# Interface changes in a minibinder against a 4VR domain protein

The target was a bacterial 4-vinyl reductase 4VR domain-containing protein.

Target sequence: MNFKDQLNLNLLPPEEKYFKAVPGLMKRIRDLYEGIIERFGDEGLQLIRDVSTNYGRLLGIHVRKHLDEVGIKGVGTYIIKVFDMVGGDWTISELSDKKMVIEVSKCPYPFKDDAVCRAHTLMEKALVETLDPELTYDIGRSIPKGDSVCEHIIMRKLQD

Starting binder sequence: NELSEPEDPLIKQQAFILMLAVSAFILMLKKNMPEDDKEAKEMYETMLEIFDKFIKYFKENGDDEWAKSLEKLKKELIKAYKEYKKNRKKNKRK

Folding the sequences together gives this model.
Amino acid sequence: MNFKDQLNLNLLPPEEKYFKAVPGLMKRIRDLYEGIIERFGDEGLQLIRDVSTNYGRLLGIHVRKHLDEVGIKGVGTYIIKVFDMVGGDWTISELSDKKMVIEVSKCPYPFKDDAVCRAHTLMEKALVETLDPELTYDIGRSIPKGDSVCEHIIMRKLQD
Amino acid sequence: NELSEPEDPLIKQQAFILMLAVSAFILMLKKNMPEDDKEAKEMYETMLEIFDKFIKYFKENGDDEWAKSLEKLKKELIKAYKEYKKNRKKNKRK
């Protein structure tokens, strides 16, 4: 006799499991950052920067093997897929061969501290630069700083 | 399954959490912050077991750079723990 047959399991379908699990992991990451900062101060912030940068590089090395297209559109499309997957409310406010600006109006973590947000988003910077070394990434306006959106800027590096 | 797509964030998020937790523990060890040597040893041994599982997983899935990065962090943990033990013995002799 299968023990599962004796239980009313009411298990969630795969998409609902994903939809519930991802927000919980995002909040755990934020809480871990806050604990690290509370205990170590500026050294904790630097730790977050270093780990985030290494993680972004590792993601980029893997994805680069399978990315069909680089440049602003190719790299930017991948970044949008990442934001969409974690439930960010994204729009594209600027797009050219040299620049893409992605606005996010709802932070999926959500971060409360601009310094923590900027330390974490070194992940995206490392990811973008690993996917295409001629590109870089920066944050413009940010919700933790009091702005209405976070501006994620993917751009070509300056030549001089 | 397609590892090139971002549809499986759970394994990579768990690896990221491990990297953060271990890096924070390394910093605690370097600062001689643990109060209970038995608890520090148990945490250390648990982290080594988790590293070995993730390193094996990434090697088996052909993610050599992930495995190398985790191996490097594991070596840093081992080094930090050895120095922590030396400092605890020195401090207890005072």

All structures and changes in binding described here were predicted, and none was measured.

## Trial 1: P6K, P9A, Q13H, K31A

The helix 1 changes P6K, P9A, Q13H and K31A ranked lower than the starting design, which remained the reference. Binder Lys6 formed a salt bridge with target Glu15, but Ala9 lost proline's packing against target Tyr18 and Met85, and His13 no longer reached target Leu25. Ala31 gave up both target Phe40 and a salt bridge to target Glu43. These losses probably outweighed the new charge pair.

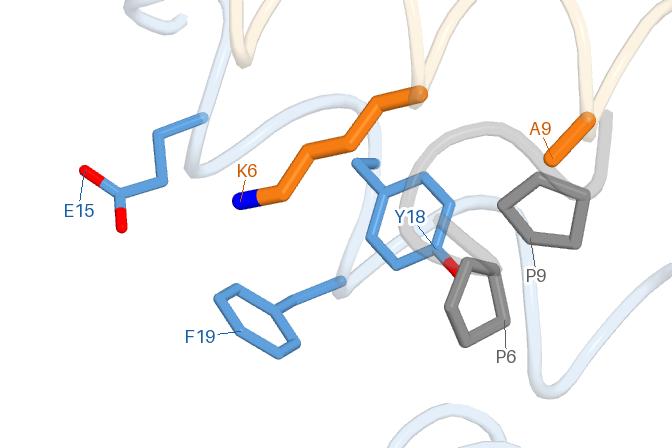
P6K and P9A near target Glu15 and Tyr18, with the old binder laid onto the new pose (old side chains gray, new orange, target residues blue). Each close-up shows one of several predicted models, with close polar atoms joined by dashes; only those that persist from model to model count as bonds in the text.

## Trial 2: P6V, P9E, L27W, W66L

P6V, P9E, L27W and W66L underperformed severely in silico and were discarded. No reliable binding pose emerged, so the cause was uncertain. Plausible liabilities included a charge at binder position 9 beside target Met85, extra bulk at 27 against target Phe40, and loss of the helix 3 tryptophan that had covered target Tyr55 and Leu58.

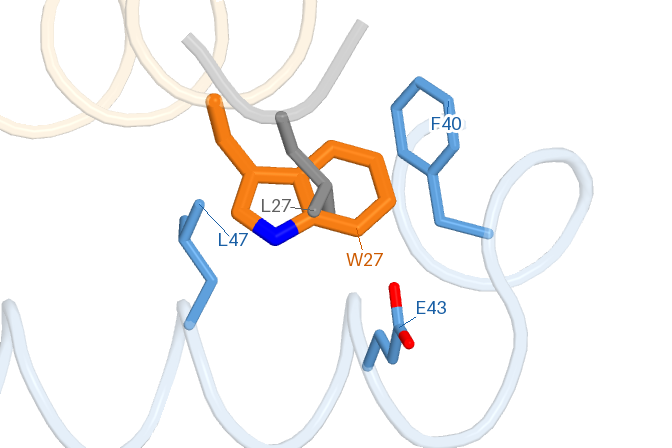
L27W with target Phe40, Glu43 and Leu47.

## Trial 3: P9T, L20K, L27A, S69T

With P9T, L20K, L27A and S69T, the binder ranked far lower, and the reference stood. The variant could not be placed with confidence. Binder Leu20 had lain among target Leu32, Tyr33 and Val51, a nonpolar setting where lysine would probably be costly. The other changes also replaced contacting residues, including Ser69, the helix 3 hydrogen-bond partner of target Asn54.

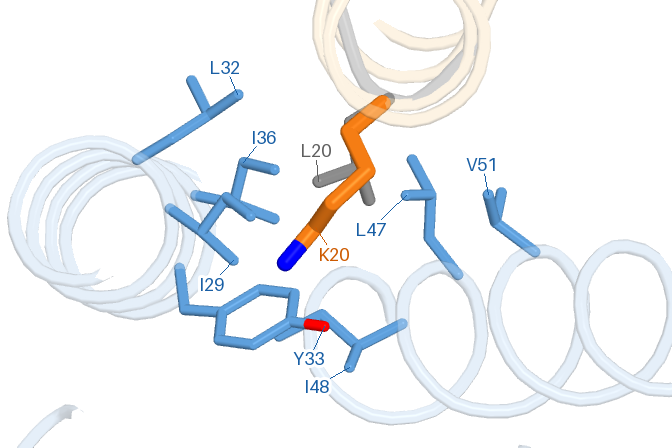
L20K laid onto the reference pose, among target Leu32, Tyr33 and Val51.

## Trial 4: E5F, E7D, A21I

E5F, E7D and A21I, all in helix 1, left the ranking essentially unchanged and were not retained. Binder Phe5 reached target Met85, Ile21 firmed up alanine's glancing contact with target Leu32, and position 7 stayed unengaged. Meanwhile, Lys12 lost target Leu59. Added hydrophobic contact thus brought no net predicted benefit.

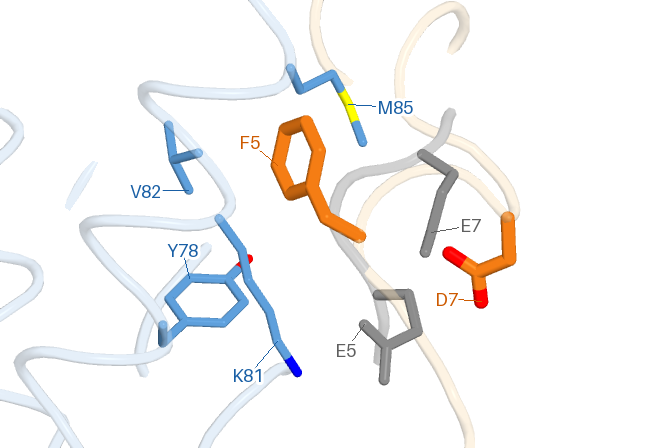
E5F and E7D near target Tyr78, Lys81, Val82 and Met85.

## Trial 5: E5D, P6A, M19Y, L20I

The combination of E5D, P6A, M19Y and L20I was computed to be neutral, leaving the reference in place. Binder Tyr19 kept target Val51 and hydrogen-bonded to target Asn54, but lacked methionine's contact with target Tyr55. Ile20 held target Leu32 and Tyr33 while trading Val51 for Ile29, suggesting that this site accepted another aliphatic shape. Ala6 only grazed the target.

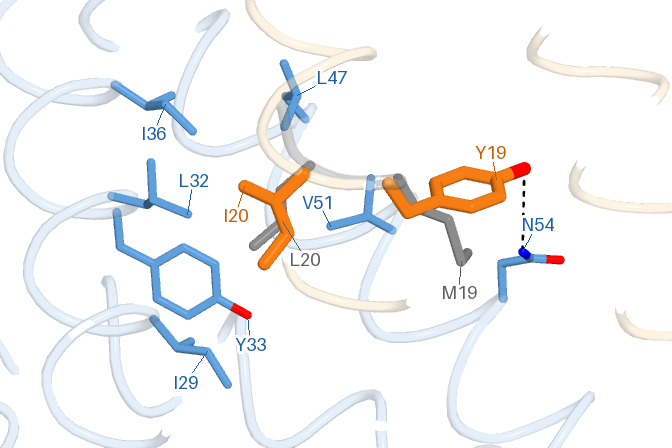
L20I and M19Y with target Ile29, Leu32, Tyr33, Val51 and Asn54.

## Trial 6: P9L, Q13G, M19L, E65R

P9L, Q13G, M19L and E65R were computed to be strongly unfavorable and were dropped. Binder Leu9 preserved proline's contacts, but Gly13 and Leu19 only brushed surfaces on which their predecessors had rested. In helix 3, Arg65 replaced a salt bridge to target Arg57 with a like charge. Repulsion, looser packing and glycine's low helix propensity could each have contributed.

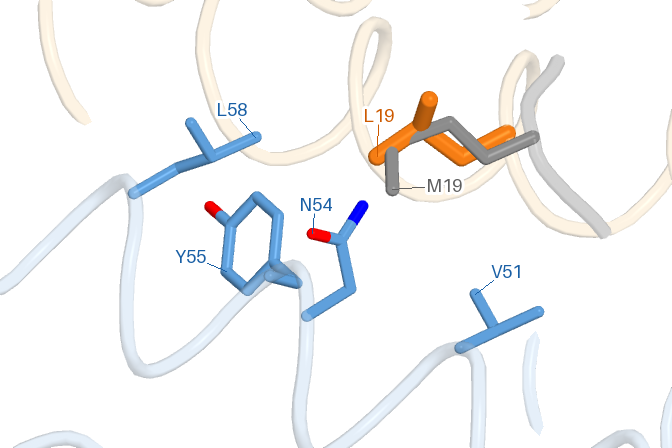
M19L with target Val51, Asn54, Tyr55 and Leu58.

## Trial 7: K12R, L27F, K31A

The variant carrying K12R, L27F and K31A ranked far below the reference and was set aside. Binder Arg12 left target Tyr55 and Leu59 to hydrogen-bond with target His62, while Phe27 maintained contact with target Phe40. Ala31 again lost target Phe40 and Glu43. The recurrence of K31A in a lower-ranked design suggested that the lysine mattered, although it was never changed alone.

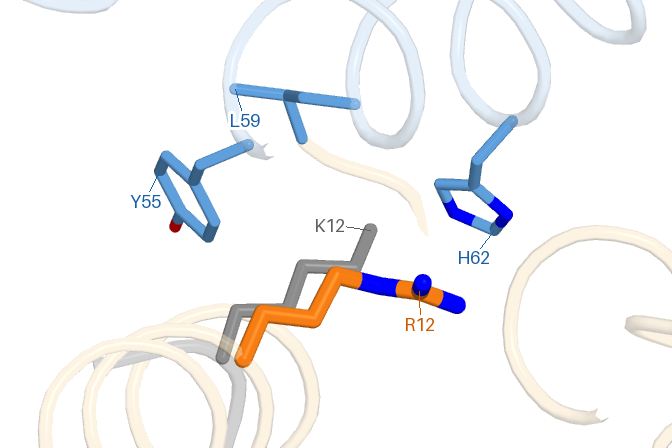
K12R with target Tyr55, Leu59 and His62.

## Trial 8: Q13I, S23N, L27V

Q13I, S23N and L27V ranked level with the reference and were not adopted. Along helix 1, binder Ile13 added target Met26 to the existing Leu25 contact, Asn23 added target Val51 to Leu47, and Val27 still met target Phe40. Binder Met19 lost target Asn54 and Tyr55, which may have offset those gains.

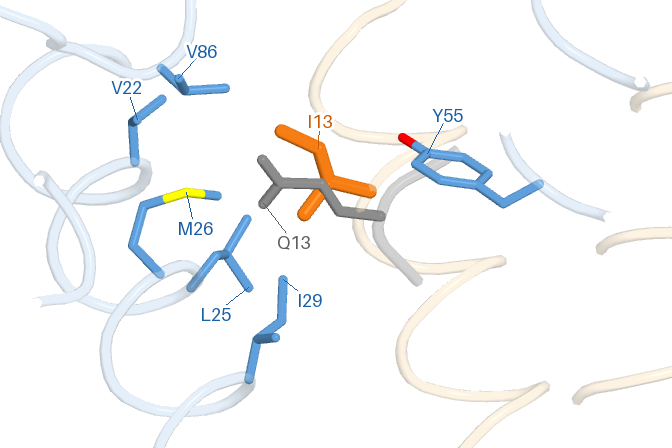
Q13I with target Leu25, Met26 and Ile29.

## Trial 9: P6M, K12M, A21E

Together, P6M, K12M and A21E outperformed the starting design in silico, and this variant became the reference. Where alanine had hardly reached target Leu32, binder Glu21 packed against it and formed a salt bridge with target Arg28. Met12 offered an uncharged, flexible chain to the rings of target Tyr55 and His62, and position 6 shifted from target Met85 to Tyr18.

In a binder loop, Asp63 and the Gly62 backbone also gained polar contacts with target Lys65. Better charge pairing may have helped, but no single change could be credited.

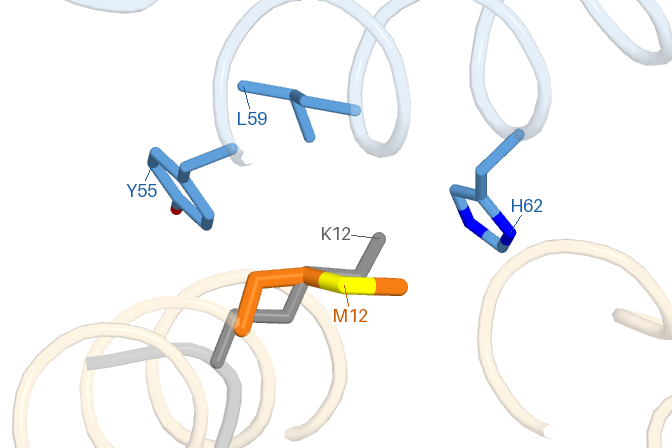
K12M with target Tyr55, Leu59 and His62.

## Trial 10: M6E, M28A, W66F

No appreciable change in rank followed M6E, M28A and W66F, so the reference was kept. Binder Glu6 lost target Tyr18, whereas Ala28, in helix 1, still reached target Phe40 despite its size. Phe66 preserved packing against target Tyr55 and Leu58, but lacked the indole NH with which tryptophan could hydrogen-bond to the Leu58 backbone. These losses appeared tolerable in this combination.

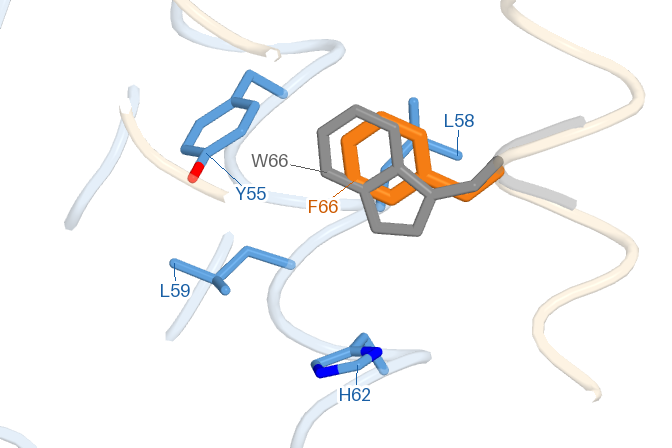
W66F with target Tyr55, Leu58, Leu59 and His62.

## Trial 11: M6W, M12H, L20R

M6W, M12H and L20R underperformed by a wide margin in silico and were rejected. Binder Arg20 hydrogen-bonded to target Tyr33 but brought a charge against target Ile29 and Leu32, and nearby binder Phe16 lost target Ile29 and Tyr33. Trp6 left target Tyr18, while His12 retained methionine's partners. As with L20K, burying a charge was a likely, though unisolated, cause.

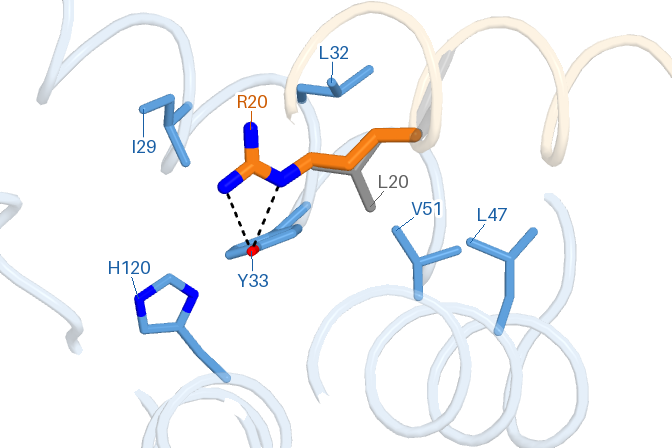
L20R among target Ile29, Leu32, Tyr33 and Val51.

## Trial 12: A24V, K31H, G62Y

A24V, K31H and G62Y ranked lower and were not carried forward. Binder Val24 reached target Leu47 as well as Ile36. However, His31 exchanged the salt bridge to target Glu43 for a hydrogen bond, and loop residue Tyr62 leaned on target His62 without glycine's backbone bond to target Lys65. The added packing apparently did not compensate for the altered polar contacts.

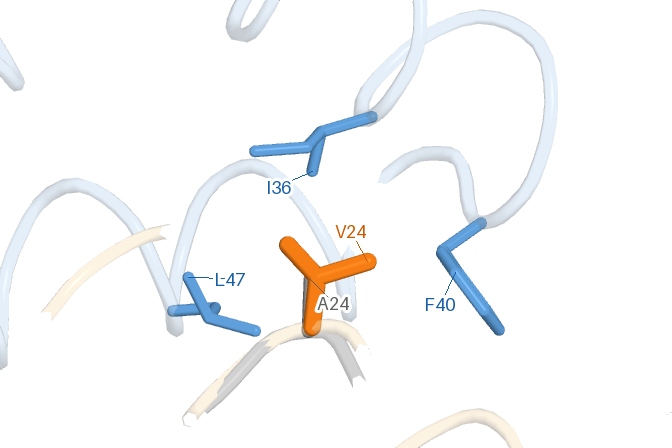
A24V with target Ile36, Phe40 and Leu47.

## Trial 13: L3E, M19W, W66F

The changes L3E, M19W and W66F were computed to be unfavorable, and the reference stayed. Binder Trp19 kept target Val51 but exchanged target Asn54 and Tyr55 for Leu58, and binder Ser69 lost its hydrogen bond to Asn54. Position 3 made no stable contact in either design. Because W66F had appeared in a neutral variant, the bulk of Trp19 was the more plausible liability.

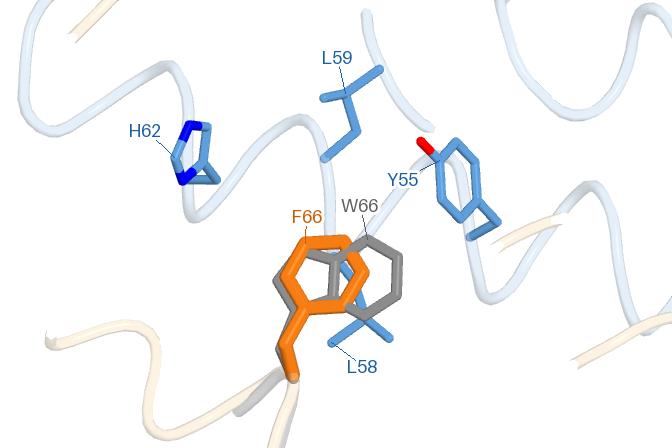
W66F beside target Tyr55, Leu58 and Leu59.

## Trial 14: P9F, Q13L, M28A, D63E

The design with P9F, Q13L, M28A and D63E ranked higher and became the reference. Binder Phe9 extended proline's contact with target Met85 to Val82 and Val86. Leu13 covered target Leu25, Met26 and Ile29, where glutamine had met only Leu25. Ala28 and Glu63 preserved their predecessors' contacts. Fuller coverage of nonpolar surface by positions 9 and 13 was therefore the likeliest explanation, although the changes were not separated.

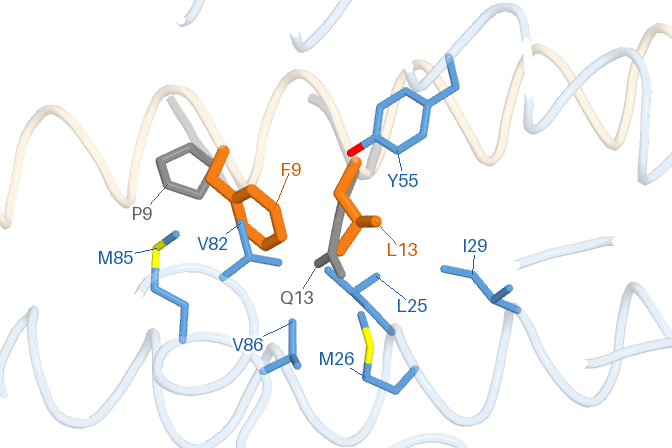
Q13L and P9F with target Leu25, Met26, Ile29, Val82, Met85 and Val86.

## Trial 15: M6P, F9M, E21A, W66F

M6P, F9M, E21A and W66F underperformed the reference in silico and were not kept. Binder Pro6 still touched target Tyr18, but Met9 lost target Val82 and Val86, and Ala21 lost target Arg28 and Leu32. Phe66 again lacked the hydrogen bond to the target backbone. Undoing contacts gained in trials 9 and 14 probably accounted for the decline.

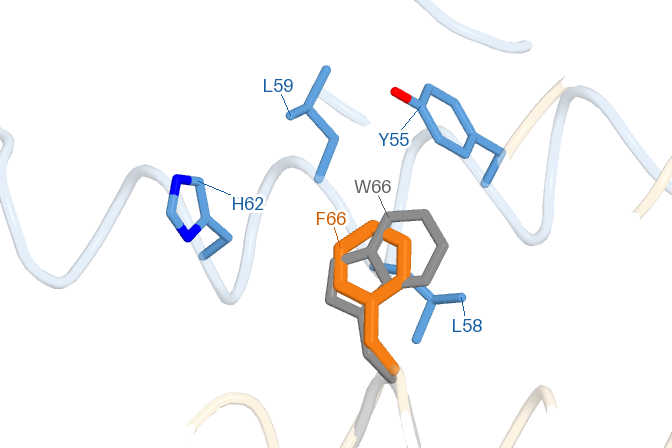
W66F near target Tyr55, Leu58, Leu59 and His62.

## The design with P6M, P9F, K12M, Q13L, A21E, M28A and D63E

The best design was that of trial 14, which also carried the changes from trial 9. It ranked far higher than the start, and its interface was predicted with confidence.

Final binder sequence: NELSEMEDFLIMLQAFILMLEVSAFILALKKNMPEDDKEAKEMYETMLEIFDKFIKYFKENGEDEWAKSLEKLKKELIKAYKEYKKNRKKNKRK

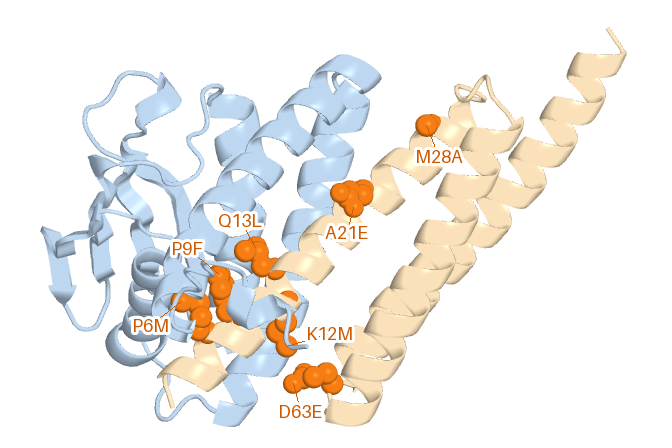
The final complex, with the target pale blue, the binder pale orange and side chains that differ from the start as orange spheres.

The predictions favored a long hydrophobic face on binder helix 1. This comprised an aromatic ring at position 9 against target Val82, Met85 and Val86, leucine at 13 against target Leu25, Met26 and Ile29, and leucine or isoleucine at 20 against target Leu32 and Tyr33. Binder Phe16, which was never varied, the flexible Met12 and Met19, and Leu27 extended this face, while alanine sufficed at 28. Helix 3 supplied an aromatic residue at 66 over target Tyr55 and Leu58.

Around this core, the predictions favored complementary charges: binder Glu21 with target Arg28, binder Lys31 with target Glu43, an acidic residue at binder position 63 with target Lys65, and binder Glu65 with target Arg57. The features to avoid, each inferred from combined changes, were positive charge at 20, loss of these salt bridges, small or polar replacements at 9, glycine at 13 and tryptophan at 19.